# Mutational analysis of a minibinder against a Streptomyces YbaB/EbfC protein

The target was a YbaB/EbfC family nucleoid-associated protein from an unclassified Streptomyces.

Target sequence: MTEVPDLDSVLERMEELRSRLVTAHTGRSAEGATGSAGGGLVRAEVNAAGELQYLRISALLADPADTHTLAATVLAAVRDAQDTVVARYRARFRDLLD

Starting binder sequence: MSKRKRYWRIDIDENGDIEIVRTENPEEASGKYIYHPLGGDADAFVFINAKSGKPLVLIIDEDGDVEARALSPEELAALA

The predicted pose of the binder on its target:
């Protein structure tokens, strides 16, 4: 054996990983996420199932002359919130499995 | 009879920014034209742009798909 990792160091890293798992799991199980688009002109909130709960739209986007931009920006904010819920959950599970 | 119990409250703050808040209580849906059920899983929200005075509609379904457009003269007249 040329060199063996210190057992205390290995156990400390495993405890750190376990702690991060508990924190990640607790933070995801009860809460949704927010998302935004248009540089912050639209903000959306979704629950843990990805269902829209709240939407805030800047008066600057509520323009009947450019409703395409309004719709695209609102959709992007909602998708950002939904992606955040899923991505954080998957990233933390992937980190734990590696 | 509606199959969905999804209602929305529309608030407009002092800056003209629009807030749309989901509620399960239809009595909290107190704003003007805060939603207009279209059947199925979609709702329409009609509001007036504070600066232009022109109406628009925002359509959101349960899956989060979104459409927006100017309100036609016929649609506006039907809601007045």
């Amino acid at each position: 054996m040329t060199e063996v990792p210190d057992l205390d160091s290995v156990l400390e890293r495993m405890e750190e990983l376990r702690s991060r798992l508990v924190t990640a799991h607790t933070g995801r199980s009860a809460e949704g996420a927010t998302g935004s688009a248009g540089g912050g002109l639209v903000r959306a909130e979704v629950n843990a199932a990805g269902e829209l709960q709240y939407l805030r739209i800047s008066a600057l986007l509520a323009d009947p002359a450019d409703t395409h931009t309004l719709a695209a920006t609102v959709l992007a904010a909602v998708r950002d919130a939904q992606d955040t819920v899923v991505a954080r959950y998957r990233a933390r599970f992937r980190d734990l499995l590696d | 009879m509606s199959k969905r119990k999804r209602y929305w409250r529309i608030d407009i703050d002092e800056n003209g920014d629009i807030e749309i808040v989901r509620t399960e209580n239809p009595e909290e849906a107190s704003g003007k034209y805060i939603y207009h059920p279209l059947g199925g899983d979609a709702d329409a929200f009609v509001f007036i742009n504070a600066k232009s005075g022109k109406p628009l509609v925002l359509i959101i379904d349960e899956d989060g798909d979104v459409e927006a457009r100017a309100l036609s003269p016929e649609e506006l007249a039907a809601l007045a």

All structures and outcomes described here were predicted by computation, and none was measured experimentally.

## Trial 1

The binder received I10V and E67S. Its Ile10 had no stable target contact, and Glu67 grazed target Ala71. The pair came out ahead in the prediction and became the running best. Neither position gained contacts, but binder Glu62 no longer lay near target Glu51, which may have eased repulsion.

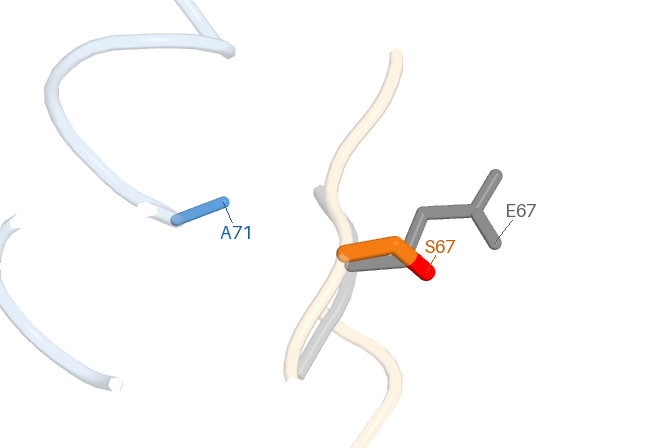
E67S beside target Ala71, with the old side chain gray, the new one orange and the target blue. Only one of the repeated predictions is pictured each time, with dashes for its possible hydrogen bonds; only those that persist from model to model count as bonds in the text.

## Trial 2

M1S, away from the interface, accompanied E19D, R22K and N49S. On the binder's second strand, Glu19 hydrogen-bonded to target Tyr54 and Arg22 formed a salt bridge with target Glu51; Asn49 contacted target Ala62 and Pro64. The calculation favored the set, which was carried forward. Asp19 added a salt bridge to target Arg56, and binder Lys51 one to target Asp63, perhaps outweighing the bridge lost at position 22.

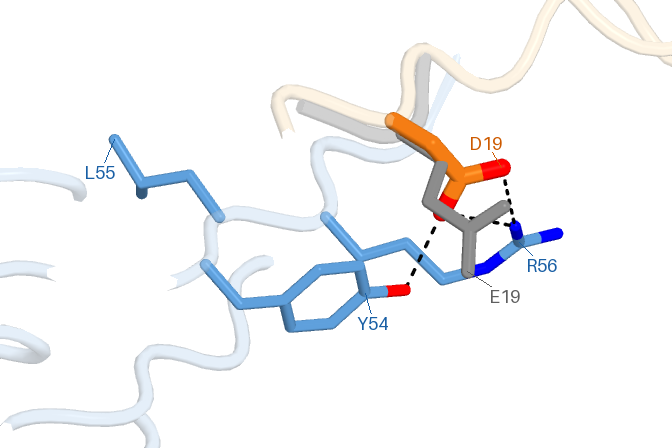
E19D with target Tyr54, Leu55 and Arg56.

## Trial 3

K51R altered the loop lysine paired with target Asp63, and R69E a residue skimming target Thr67. They were predicted to be harmless but brought no gain, so the running best stood. Arg51 lost the salt bridge, suggesting that it was dispensable.

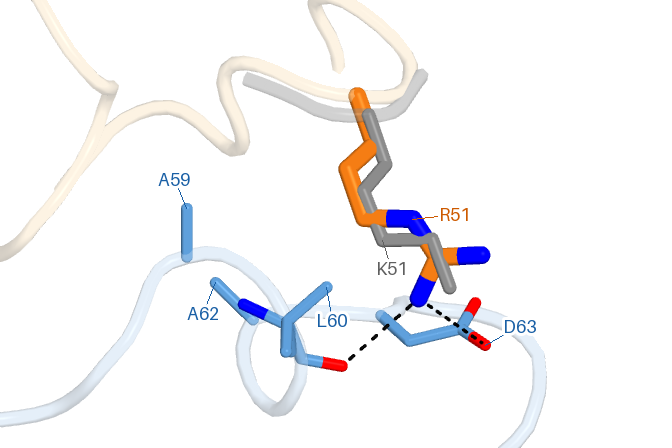
K51R near target Ala59, Leu60 and Asp63.

## Trial 4

S67I and A70Y enlarged two sixth-strand residues: Ser67 brushed target Ala71, and Ala70 brushed target Pro64 and Thr67. Predicted binding was much weaker. Tyr70 hydrogen-bonded to the backbone of target Asp63, but binder Ser49, Lys51 and Leu56 lost contacts with that loop, possibly displaced by the ring.

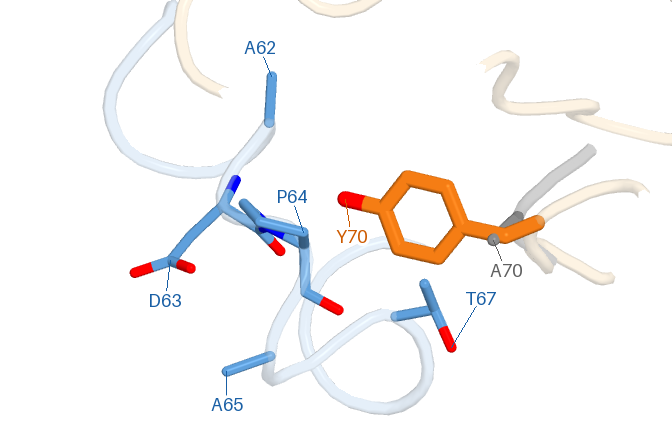
A70Y with target Asp63, Pro64 and Thr67.

## Trial 5

K22R was combined with I48P and S52T. Lys22 paired with the backbone of target Gln53, Ser52 rested on target Pro64, and Ile48 had no lasting partner. Predicted to boost binding, these mutations entered the running best. Arg22 regained its salt bridge to target Glu51, a plausible contribution that was not tested alone.

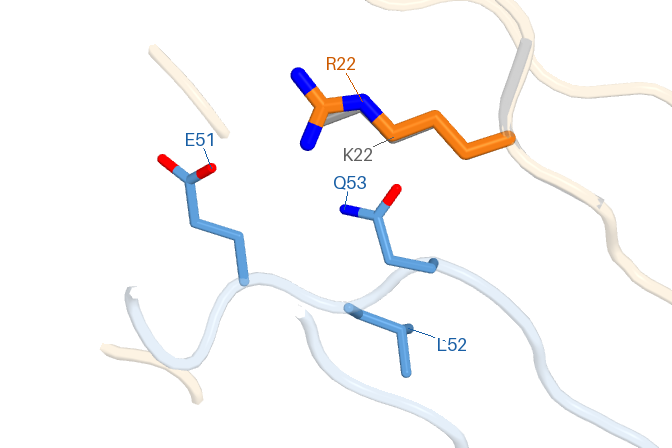
K22R with target Glu51, Leu52 and Gln53.

## Trial 6

I18A shortened a side chain lying against target Ile57, while T52I and L56I changed two beside target Pro64. The variant fell far behind in the prediction. Ala18 kept its backbone hydrogen bond but lost its packing, which probably contributed; the other two positions kept their partners.

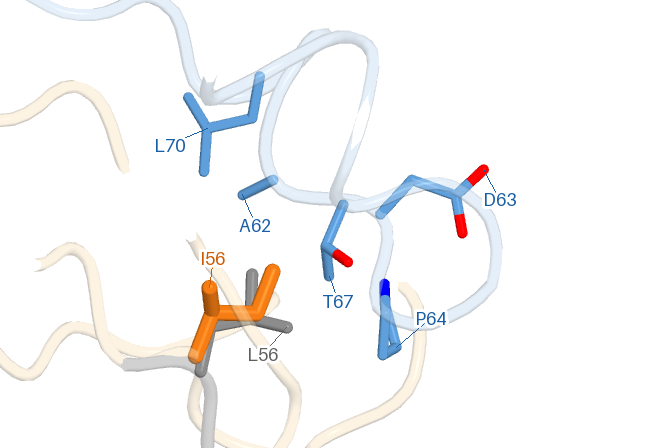
L56I near target Ala62, Asp63 and Pro64, with the old binder laid onto the new pose.

## Trial 7

D13K, T52V, L58W and A68V came next. Asp13 had paired with target Arg56, Thr52 met target Pro64, and Leu58 and Ala68 touched the target helix at Val74, Thr67 and Leu70. The calculation strongly disfavored the combination. Lys13 placed a positive charge beside target Arg56, Trp58 shifted to target Ile57, and Val68 lost the hydrogen bond to target Thr67. Repulsion and crowding may both have mattered.

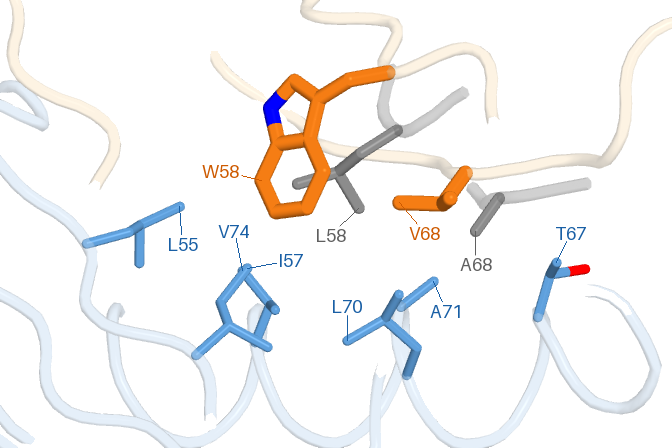
A68V and L58W among target Ile57, Thr67, Leu70 and Val74.

## Trial 8

D17Q and V66A changed an aspartate engaging target Arg56, Ser58 and Ala59, and a valine nestled among target Ala71, Val74 and Leu75. They were predicted to diminish binding. Binder positions 13 and 17 both lost their salt bridges to target Arg56, and Ala66 no longer reached target Leu75. Either loss could have been responsible.

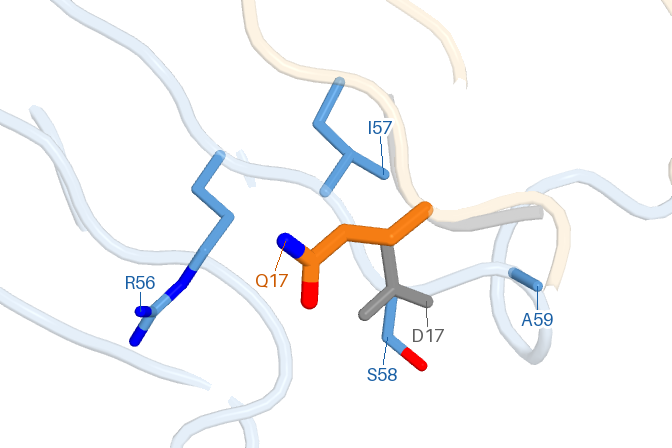
D17Q with target Arg56, Ser58 and Ala59.

## Trial 9

F47W and A50N replaced marginal contacts, those of Phe47 with target Ala62 and Leu70 and of Ala50 with target Ala59 and Ala62. This design came out behind in the prediction. Trp47 actually packed more extensively, reaching target Ile57, while Asn50 had no stable partner. The contacts did not clearly explain the result.

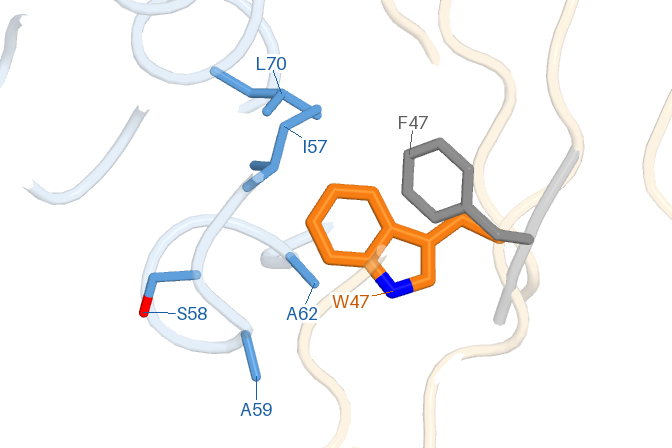
F47W with target Ile57, Ala62 and Leu70.

## Trial 10

R22T, T52V and L58G altered residues contacting target Glu51, Pro64 and Val74, respectively. The set was predicted to be very harmful, and the binder could not be placed reliably. Removing a salt bridge while putting flexible glycine into a strand may have undermined both interface and fold.

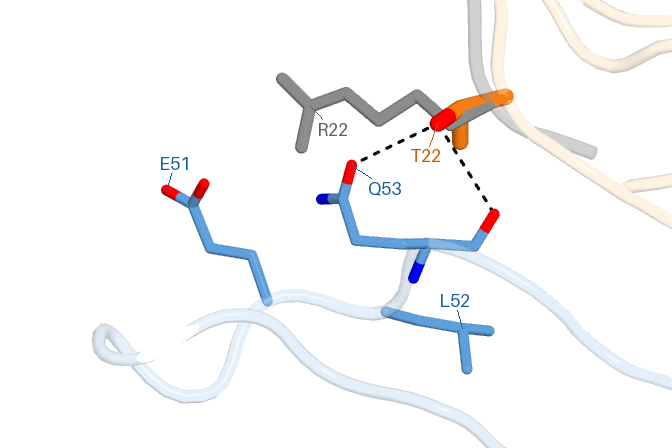
R22T with target Glu51, Leu52 and Gln53.

## Trial 11

The mutations were A50I, L56W, I60F and D63V. Leu56 lay along target Ala62, Asp63 and Pro64, whereas the others made only glancing contacts. The variant was predicted to bind more weakly. Phe60 gained hydrophobic packing, but Trp56 moved to target Leu70, and binder Ser49 and Thr52 lost loop contacts. The added bulk apparently did not repay a looser hold on the target loop.

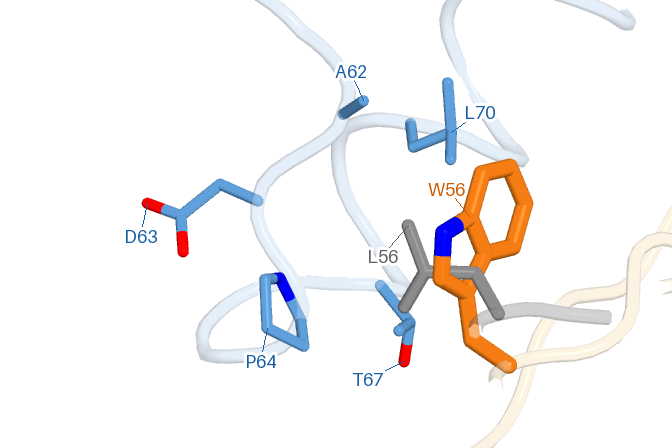
L56W with target Ala62, Asp63, Pro64 and Leu70.

## Trial 12

D17F replaced an acidic partner of target Arg56, and G64D a glycine just within reach of target Leu75 and Arg79. The calculation disfavored them. Asp64 hydrogen-bonded to target Gln82, while Phe17 kept its packing but lost the polar bonds. As with glutamine, the missing charge at position 17 was a likely cost.

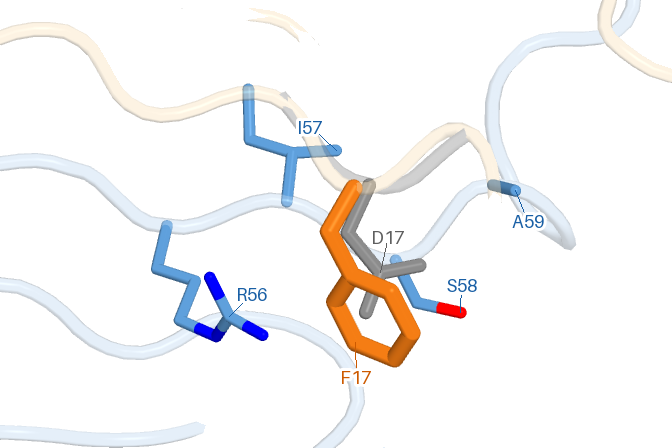
D17F beside target Arg56, Ser58 and Ala59.

## Trial 13

I20A and V66P changed residues packed against target Leu55 and the target helix, respectively. Predicted binding dropped sharply. Ala20 retained only its backbone bond, and Pro66 lost target Ala71. Less hydrophobic burial, together with proline's poor fit in strands, offered a plausible explanation.

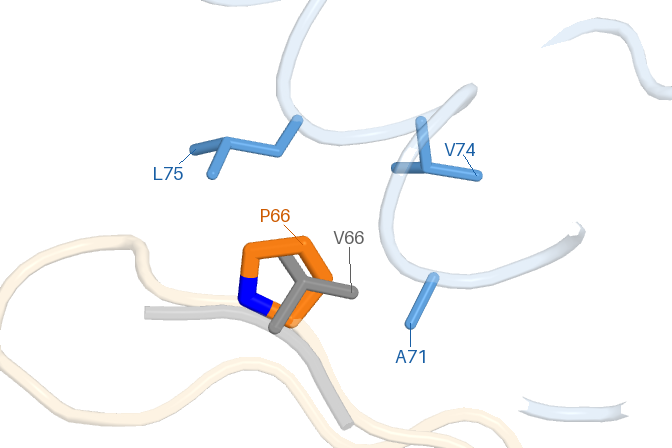
V66P with target Ala71, Val74 and Leu75.

## Trial 14

L58E, V66A, A68S and R69F changed three residues resting on the target helix and one grazing its Thr67. The design came out far behind in the prediction, with no dependable binding geometry. Charged or polar groups probably suited this hydrophobic surface poorly.

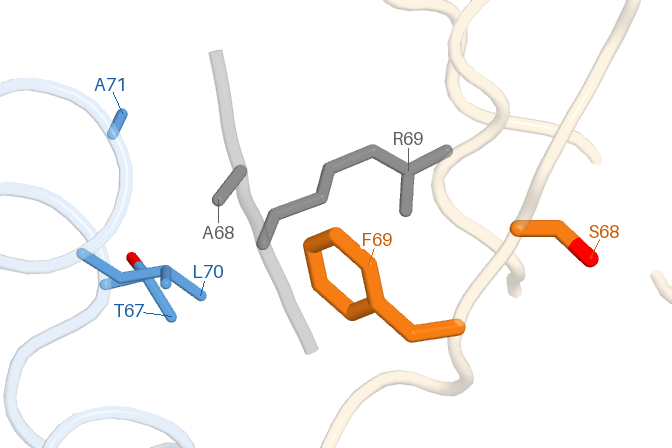
R69F and A68S near target Thr67, Leu70 and Ala71, with the variant laid onto the earlier design's pose.

## Trial 15

I18A returned, now with S67T. Ile18 lay against target Ile57, while Ser67 scarcely met target Ala71. The pair was predicted to be harmful. Ala18 again lost its packing and contacts at position 67 were unchanged, pointing to the truncation without isolating it.

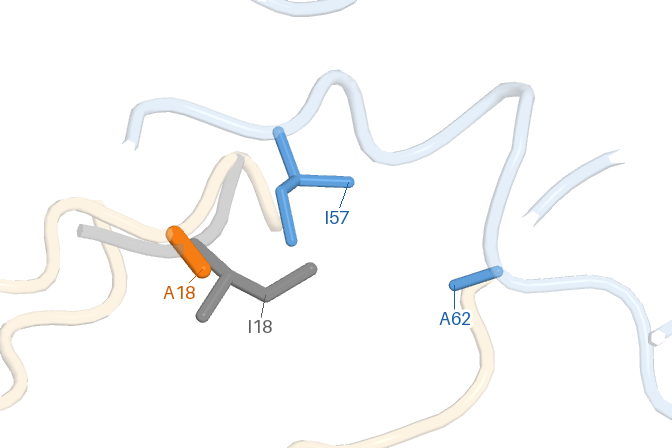
I18A with target Ile57 and Ala62.

## Trial 16

I18A, I20L, L58F and R69N altered residues contacting target Ile57, Leu55, Val74 and, faintly, Thr67. The calculation heavily disfavored this variant. Positions 18 and 20 kept their backbone pairing but lost side-chain packing. Phe58 left the helix for target Leu55 and Ile57, apparently without compensating.

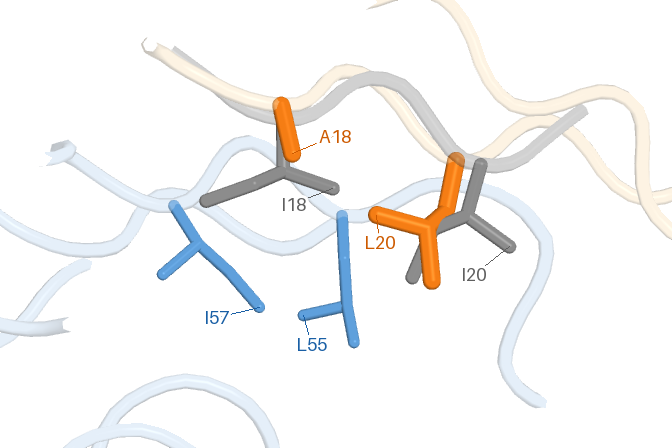
I20L and I18A near target Leu55 and Ile57, with the old binder laid onto the new pose.

## Trial 17

D19E, I20L and A68V were conservative changes to partners of target Tyr54 and Arg56, Leu55, and Thr67 and Leu70, respectively. The design was predicted to bind far more weakly. Glu19 lacked the salt bridge to target Arg56, but Leu20 kept its contacts and Val68 added target Ala71. These modest shifts did not account for so large a decline.

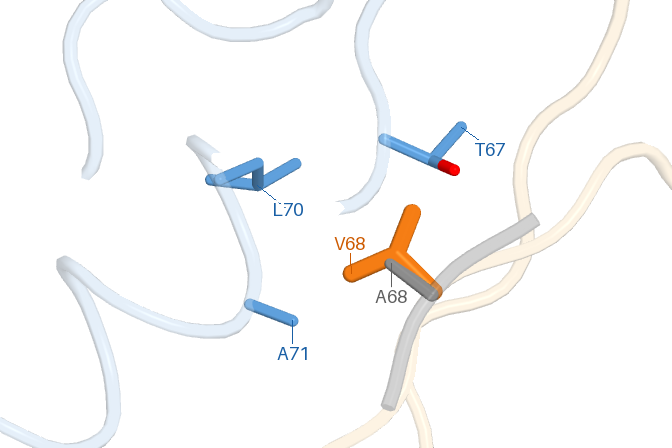
A68V with target Thr67, Leu70 and Ala71.

## Trial 18

D19E was next joined by F47H and V66A. Asp19 engaged target Tyr54 and Arg56, Phe47 skimmed target Ala62 and Leu70, and Val66 sat on the target helix. Together they were predicted to diminish binding greatly. Glu19 kept the salt bridge this time, but His47 disengaged, Ala66 lost target Ala71, and binder Ile18 slipped off target Ile57. Poorer hydrophobic packing was a possible cause.

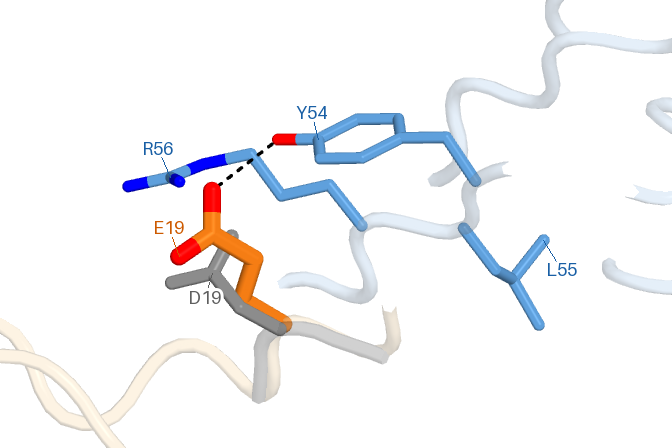
D19E near target Tyr54 and Arg56, with the old binder laid onto the new pose.

## Trial 19

D19P, I20L, T52S and S67E were made together. Asp19 and Ile20 ran alongside target Tyr54 to Arg56, Thr52 met target Pro64, and Ser67 brushed target Ala71. The prediction put this variant far behind and gave no trustworthy complex. Proline, which lacks a backbone amide hydrogen, may have distorted the pairing strand.

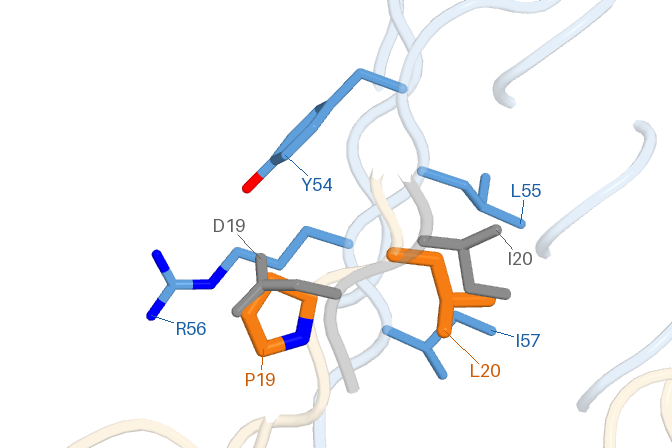
I20L and D19P with target Tyr54, Leu55, Arg56 and Ile57.

## The final design and what the predictions favored

The best design overall arose in trial 5 and was predicted to bind far more tightly than the start, with a confidently modelled interface. It carried M1S, I10V, E19D, I48P, N49S, S52T and E67S.

Final binder sequence: SSKRKRYWRVDIDENGDIDIVRTENPEEASGKYIYHPLGGDADAFVFPSAKTGKPLVLIIDEDGDVSARALSPEELAALA

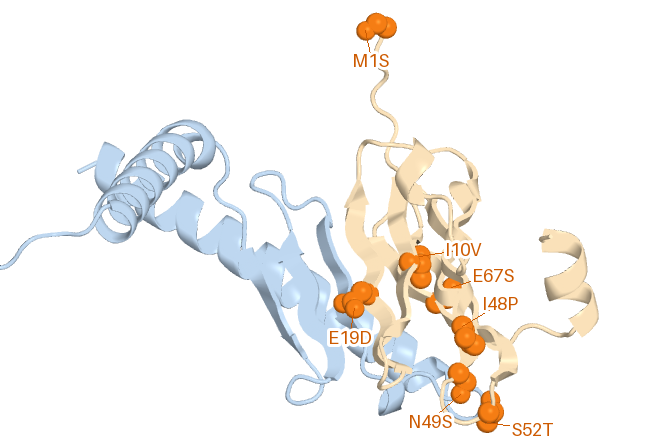
The final complex, with the target pale blue, the binder pale orange and side chains differing from the start as orange spheres.

The predictions favored a binder strand paired through positions 18, 20 and 22 with the backbone of target Ile57, Leu55 and Gln53, with isoleucine at 18 and 20 supplying packing. Complementary charges flanked it: binder Asp13, Asp17 and Asp19 around target Arg56, and binder Arg22 opposite target Glu51. Modestly sized hydrophobic residues, binder Leu58, Val66 and Ala68, covered the target helix, while binder Ser49, Thr52 and Leu56 held the target loop around Pro64.

Because mutations always came in groups, individual preferences remained inferences. The calculation disfavored designs that shortened the hydrophobic side chains at binder positions 18, 20 or 66, removed acids facing target Arg56, or put proline at binder positions 19 or 66. It also disfavored those that introduced larger aromatic residues against the target's helix and loop, even when they added contacts.